# Editing a nanobody against a thioredoxin domain

The site on this thioredoxin domain-containing protein from Bacteroidota mixes tryptophans and prolines with charged side chains and exposed backbone. A binder has to cover the nonpolar surfaces without leaving the polar groups beside them short of partners.

Target sequence: MSLKESLGKVTIVDFWASWCGPCRRENPNVVALYKELHSKGLNIIGVSLDEDANKWKEAIAKDKLTWNQVSNLKGWQEPIAAQYKVDAIPATFILDASGKVVARDLRGAELRAKIIELLAK

Starting nanobody (VHH): QWQLVESGGGLVQAGGSLRLSCTASGFTFRFPANGWYRQTAGNEREWVAFIDDEGDTSYADSVKGRFTISRDNAKNTVYLQMNSLKPEDTAVYYCAAATLENGRLRAYWGQGTPVTVSS

This is the structural model for those sequences.
Amino acid sequence: MSLKESLGKVTIVDFWASWCGPCRRENPNVVALYKELHSKGLNIIGVSLDEDANKWKEAIAKDKLTWNQVSNLKGWQEPIAAQYKVDAIPATFILDASGKVVARDLRGAELRAKIIELLAK
Amino acid sequence: QWQLVESGGGLVQAGGSLRLSCTASGFTFRFPANGWYRQTAGNEREWVAFIDDEGDTSYADSVKGRFTISRDNAKNTVYLQMNSLKPEDTAVYYCAAATLENGRLRAYWGQGTPVTVSS
Repeated sequence: MSLKESLGKVTIVDFWASWCGPCRRENPNVVALYKELHSKGLNIIGVSLDEDANKWKEAIAKDKLTWNQVSNLKGWQEPIAAQYKVDAIPATFILDASGKVVARDLRGAELRAKIIELLAK
Repeated sequence: QWQLVESGGGLVQAGGSLRLSCTASGFTFRFPANGWYRQTAGNEREWVAFIDDEGDTSYADSVKGRFTISRDNAKNTVYLQMNSLKPEDTAVYYCAAATLENGRLRAYWGQGTPVTVSS
């Protein structure tokens, strides 16, 4: 499934890894956001900088990350992370319906407010 | 302030062994993910080995059974023991460490240590 096929009205591209403590701590907030807003047009794409498929899949299951998840299992050399110039995680990019990046690295209440704003357009 | 220094590279005959070290200055290895990567001329870096904050390890298929990553937190050092070396292991080897900055884990890289495996 390509990025274009995965776009919603608003799309979050979420860079994370199973070994990333701050990522794991943010995951419950992202799950709550997805549960609230997916039916209103929010899609999320998880891009993992994991190296081990089993640890990656185990973390997806444990943290209940039910949206599309991709990884080339190349750690910091993940090609999608290189494309977005990601050198620190967690990193989030907010895309409009055309796939254009319109915001990045919002967290918590600021992330939620921005997604609601964009969905109302 | 953060500095990673690799050492232990050099020229070795096929079938031989080398131990690479990566020593961190300016912080303690208490939690970060650590990895070894390698790069041949004209190619992108590729992942080789990884050790997490719990000490669990993972390896690229091309090195499984031959390479071992380990960590000595008292010395702020991560090691890569490379046994049964092959000419295709010839590369510059880089260590990477992720450290906490502003609530995010940021990657830091060493300068690299060259390894040449002759046939």

All structures and changes in binding described here are computational predictions, and no measurement has confirmed them. Numbering is sequential along each chain and follows no antibody scheme. Each mutant is made from and compared with the incumbent, the best design so far, and its edits carry forward only where stated.

## 1. D52S/D56P/R104K

Binder D52 forms a salt bridge with target K55, which binder D56 only grazes. Binder R104 lies against target A88, I89 and P90, hydrogen-bonds to the P90 backbone and pairs with target D105, close to the target's own R104.

Predicted affinity is essentially unchanged. K104 reproduces the arginine's contacts, while P56 gains packing and a backbone hydrogen bond with target K55, perhaps offsetting the lost salt bridge.

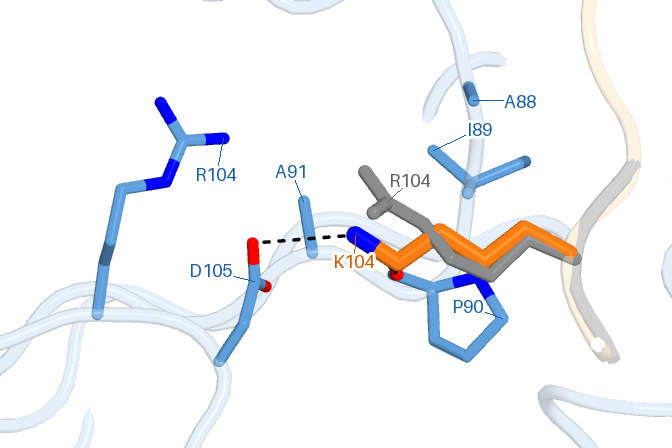
R104K beside target A88, I89, P90 and D105, with the old side chain gray, the new one orange and target residues blue. Only one of the repeated predictions is pictured each time, with dashes for its possible hydrogen bonds; the text goes by what most predictions agree on, which may be fewer bonds.

## 2. A33Q/L105Y/A107D

Binder A33 touches target W19, L105 covers target W19, C20 and P22, and A107 meets target W76. The backbones of L105 and A107 hydrogen-bond to those of target I89 and D87, respectively.

This mutant is predicted to bind far worse. It cannot be placed reliably on the target, so crowding by tyrosine and repulsion between D107 and target D87 are only possibilities.

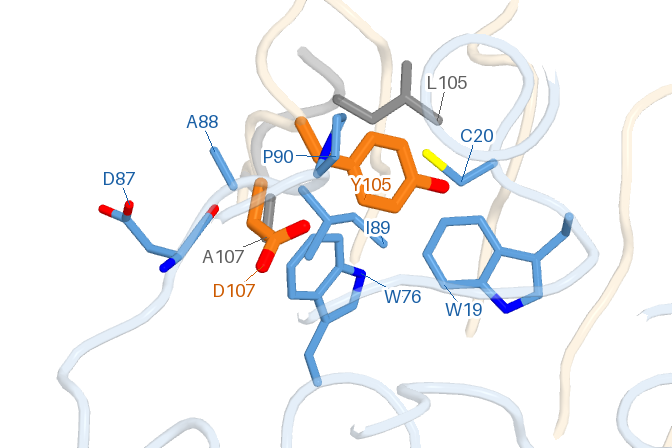
L105Y/A107D laid onto the earlier design's pose, near target W19, C20, W76, D87 and I89.

## 3. A98V/G103Y

In CDR3, A98 brushes target W19 and W76, and G103 brushes target P22, P90 and R107.

The result is a predicted loss. Y103 adds little, while V98 presses on target W19. Binder A33 loses that tryptophan, and S58 and A107 lose hydrogen bonds to the target, suggesting that added bulk shifts the nanobody.

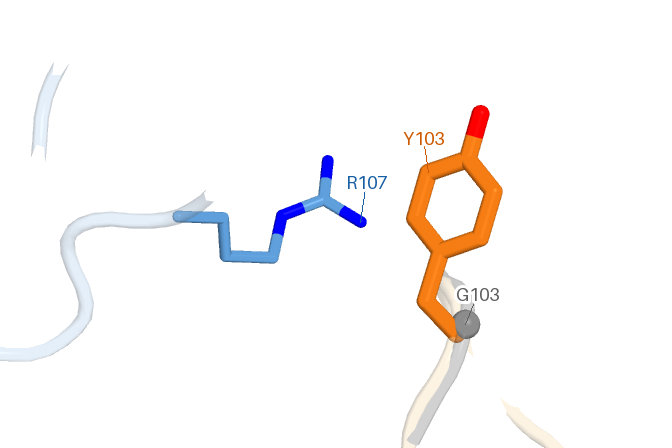
G103Y with target R107.

## 4. A98L/R104K

Leucine replaces A98, at the fringe of target W19 and W76, and lysine replaces R104, along target A88 to P90.

Predicted affinity is lower. K104 keeps the old contacts and L98 reaches both tryptophans, but binder A33, F50 and S58 each lose an interaction. Since lysine appears tolerated in mutant 1, leucine is the likelier cause.

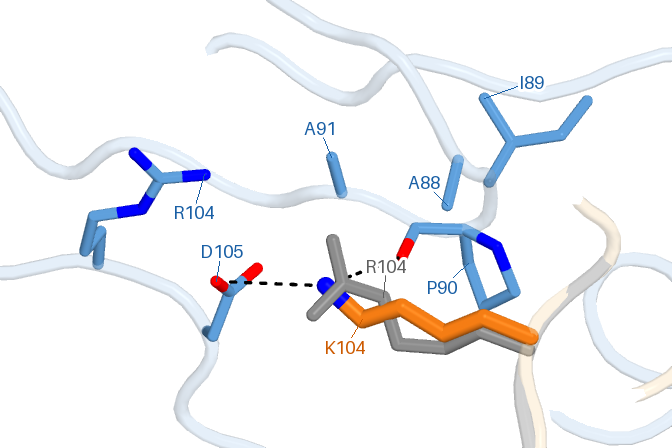
R104K among target A88, I89, P90, R104 and D105.

## 5. F31I/A33E/F50P

Binder F31 has no lasting target contact. A33 in CDR1 and F50 in CDR2 both rest on target W19, and F50 also meets target E51.

The mutant is expected to be a stronger binder and becomes the incumbent. I31 stays unengaged, E33 touches target W19 despite the nearby negative charge of E51, and P50 keeps only the E51 contact. Framework W47 now reaches target K74 and hydrogen-bonds to the target L73 backbone. Removing the phenyl ring may let the framework settle closer, though no edit is isolated.

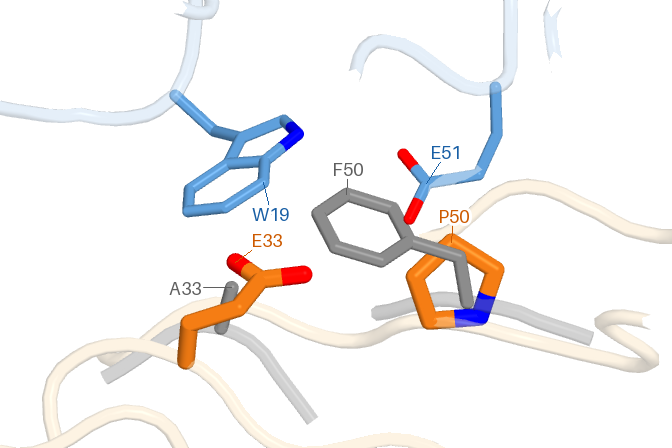
F50P/A33E with target W19 and E51.

## 6. P50F/S58A

Phenylalanine returns in place of P50, which touches target E51. Alanine replaces S58, which hydrogen-bonds to target D52 and K55.

A predicted loss follows. F50 regains target W19, but both serine bonds disappear, as does the bond from W47 to target L73. Either loss could outweigh the added aromatic contact.

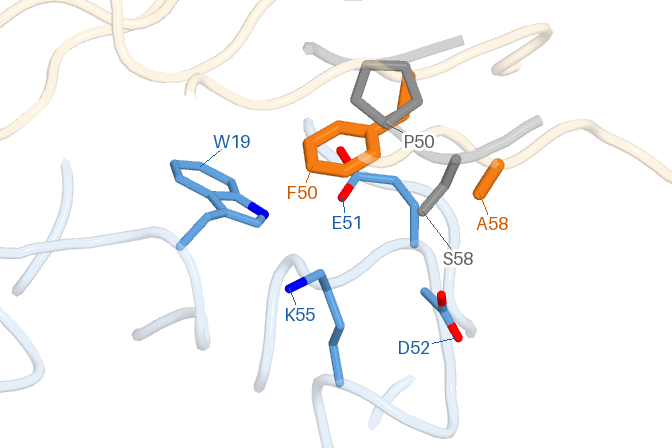
P50F/S58A with target W19, E51, D52 and K55.

## 7. G103R/R104W

Binder G103 skims target P22 and P90. Binder R104 bonds to the backbone of target A88 and P90 and pairs with target D105.

Predicted affinity is much lower. W104 still touches A88 and P90 but makes none of those polar interactions, and R103 sits against target R107. Lost pairing and repulsion between positive charges probably both contribute.

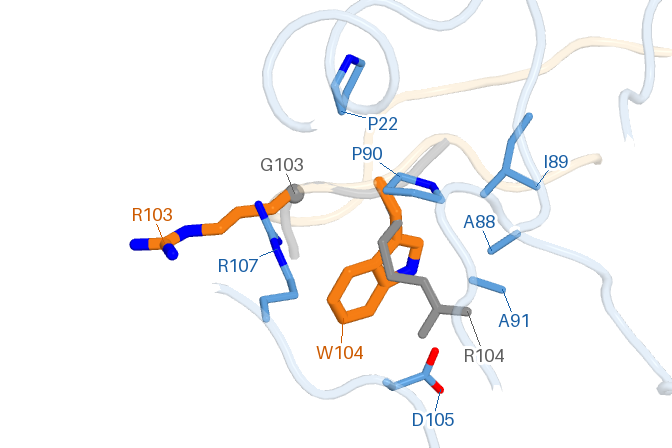
R104W/G103R near target P22, A88, P90, D105 and R107.

## 8. T57Y/L105Y/A107T

Binder T57 makes a backbone hydrogen bond with target K55, L105 fits against target W19, C20 and P22, and A107 touches target W76.

The predicted loss is large. No trustworthy arrangement of the complex emerges, so contacts cannot explain it. L105Y, shared with mutant 2, is a suspect.

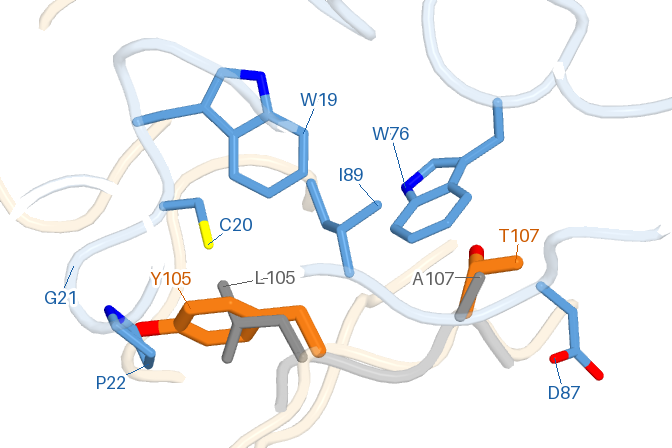
L105Y/A107T with target W19, C20, P22, W76, D87 and I89.

## 9. P50N/R104V

Binder P50 rests on target E51, while binder R104 reaches the target's A88 to P90 backbone and D105.

The mutant is predicted to bind worse. N50 hydrogen-bonds to target E51, but W47 lets go of target L73 and K74. V104 retains only the arginine's packing, which suggests that nonpolar contact there is not enough.

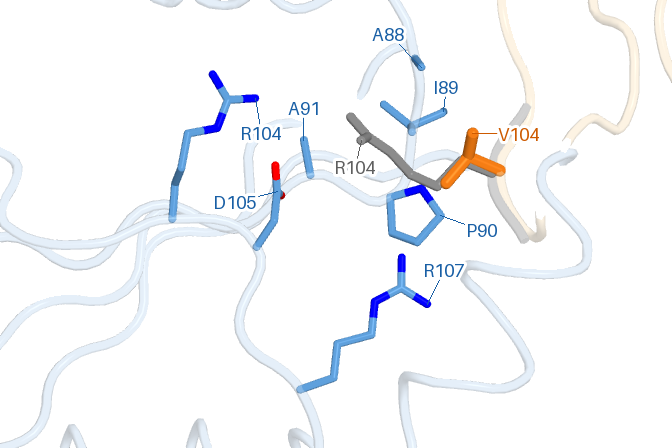
R104V beside target A88, I89, P90 and D105.

## 10. P50Y/A98F

Aromatic residues replace P50, against target E51, and A98, against target W76.

This is expected to be a much weaker binder. Its placement is too uncertain to read contacts from, though two large rings may overfill spaces that suit small residues.

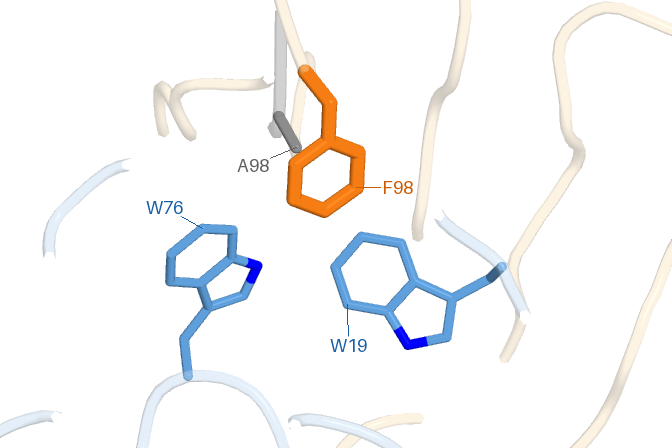
A98F with target W19 and W76.

## 11. P50F/S58A/N102R

Binder P50 contacts target E51, S58 bonds to target D52 and K55, and N102 has no regular partner.

Predicted affinity is lower, as in mutant 6. The added R102 only grazes target R107 and brings no rescue. F50 reaches target W19, but the serine's bonds and the hold of W47 on target L73 and K74 are gone, which probably matters more.

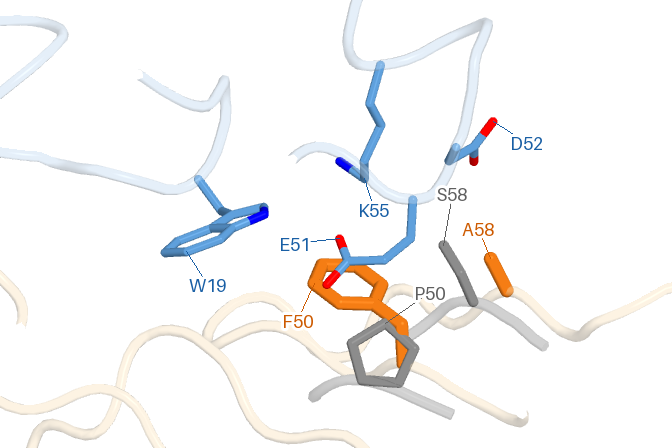
P50F/S58A near target W19, E51, D52 and K55.

## 12. D53E/D56S

In CDR2, D53 makes no persistent contact, and D56 forms a salt bridge with target K55.

The pair gives a predicted gain and is carried forward. E53 remains unengaged, and S56 hydrogen-bonds to K55. The contacts do not clearly explain the gain, although a neutral hydroxyl may cost less to pull out of water than a carboxylate.

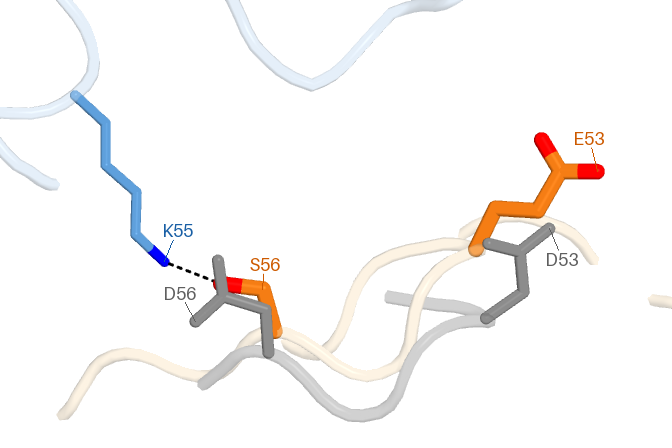
D56S/D53E with target K55.

## 13. P50L/R104S

Leucine replaces P50 beside target E51, and serine replaces the binder arginine that spans target A88 to P90 and D105.

The mutant is predicted to bind far worse. L50 moves onto target W19, and S104 trades the arginine's contacts for a hydrogen bond to target R107. Framework contacts with target L73, K74 and Q77 also suffer, so both CDR3 and the framework appear to loosen.

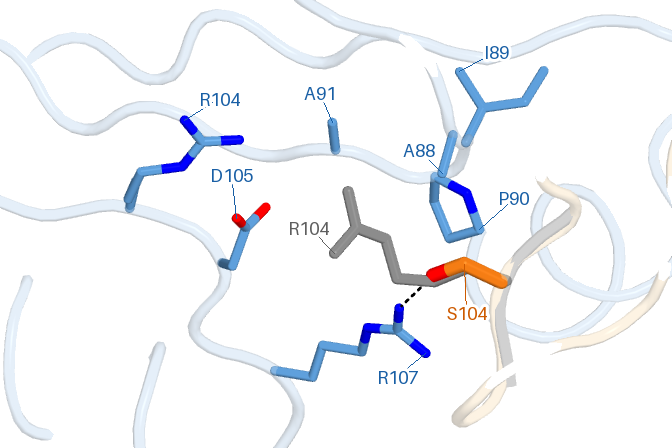
R104S near target A88, I89, P90, D105 and R107.

## 14. T57E/N102W

Binder T57 has a backbone hydrogen bond with target K55, and N102 lightly touches target R107.

A large predicted loss results. Neither new residue holds a target contact, and binder Y37, R45 and S58 lose interactions with target W76, Q77 and D52, respectively. Extra negative charge near target E51 and D52 may contribute, but the cause is unclear.

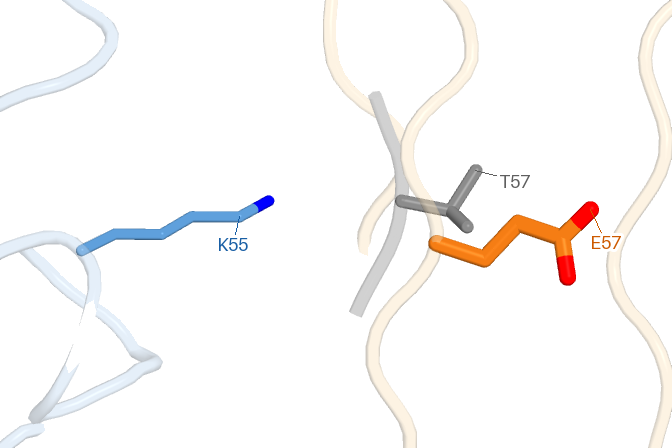
T57E with target K55.

## 15. P50F/L105E

Binder P50 meets target E51, and L105 covers the nonpolar patch of target W19, C20 and P22.

Predicted affinity is far lower. E105 keeps the leucine's contacts, while F50 again comes with loss of the bond from W47 to target L73. The drop exceeds those of the other P50F mutants, suggesting a penalty for burying charge on this patch.

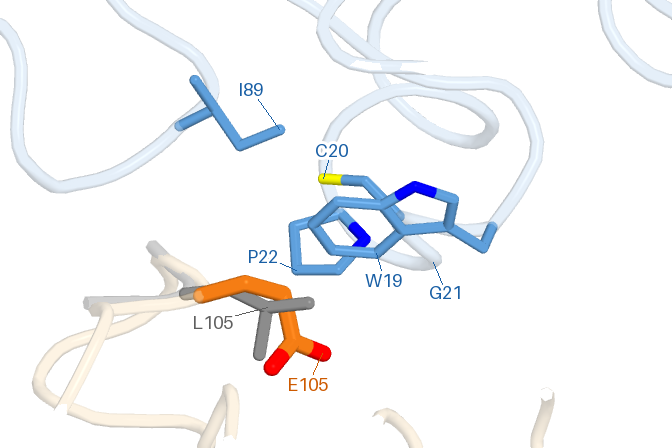
L105E against target W19, C20, G21, P22 and I89.

## 16. D52Y/T99G

In the incumbent, binder D52 only brushes target W19, and T99 has no stable contact.

This mutant is predicted to bind better and becomes the incumbent. Y52 lies against target W19 and K55 and hydrogen-bonds to target E51, while binder E54 gains a salt bridge with K55. Some contacts lapse, including the backbone bond from A107 to target D87. Tyrosine's ring and hydroxyl plausibly suit this mixed surface, though G99 could also help by changing the shape of CDR3.

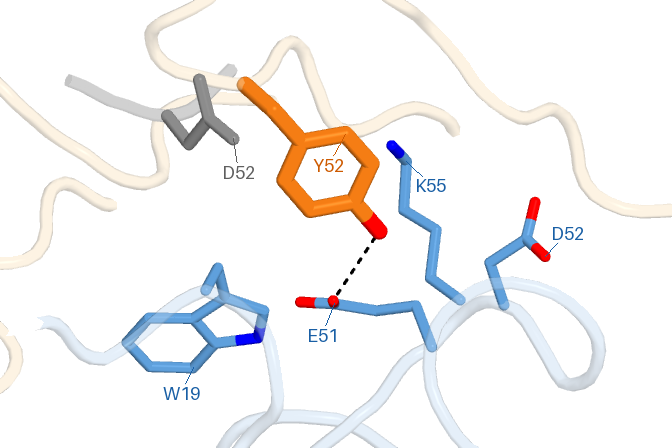
D52Y with target W19, E51, D52 and K55.

## 17. Y52W/R106K

Binder Y52 engages target W19, E51 and K55. R106 touches target D87 and A88 and forms a salt bridge with D87.

Predicted affinity is about the same, so the incumbent stays. W52 spreads over target W19, E51, D52 and K55 without the tyrosine's hydrogen bond, and K106 touches D87 without the salt bridge. Broader packing may balance the lost polar interactions.

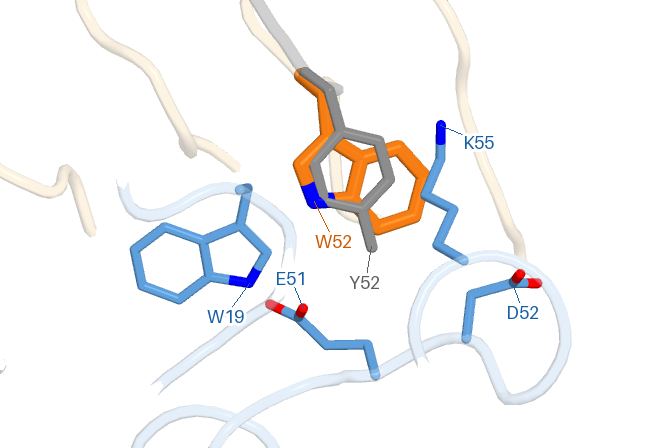
Y52W beside target W19, E51, D52 and K55.

## The final design and what this target favors

The best design is mutant 16, which carries F31I/A33E/F50P/D52Y/D53E/D56S/T99G. It is expected to be a much stronger binder than the starting nanobody, and its interface is modelled with confidence.

Final sequence: QWQLVESGGGLVQAGGSLRLSCTASGFTFRIPENGWYRQTAGNEREWVAPIYEEGSTSYADSVKGRFTISRDNAKNTVYLQMNSLKPEDTAVYYCAAAGLENGRLRAYWGQGTPVTVSS

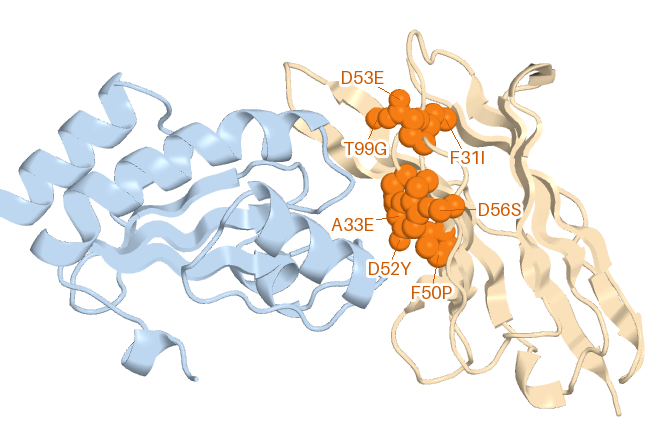
The final complex, with the target pale blue, the binder pale orange and side chains that differ from the start as orange spheres.

Because every mutant combines edits, preferences at single positions are inferences. In CDR3, the predictions favor a long, positive side chain at 104, arginine or lysine, that lies along target A88 to P90 and bonds to the backbone. They favor leucine at 105 over target W19, C20 and P22, and alanines at 98 and 107 beside the target's tryptophans. At 106, next to target D87, either arginine or lysine appears acceptable.

In CDR2, they favor proline at 50, an aromatic residue at 52, and serines at 56 and 58 facing target K55 and D52. Binder E33 contacts target W19 and W76, while framework Y37, R45, W47 and W109 hold the target loop from L73 to Q77.

The predictions disfavor bulk at 98, replacing P50 or T57, losing the positive charge at 104, and tyrosine or glutamate at 105. Added contact with target W19 repeatedly accompanies lower predicted affinity when it comes from position 50 or 98, so a larger side chain is best judged by what it displaces as well as what it touches.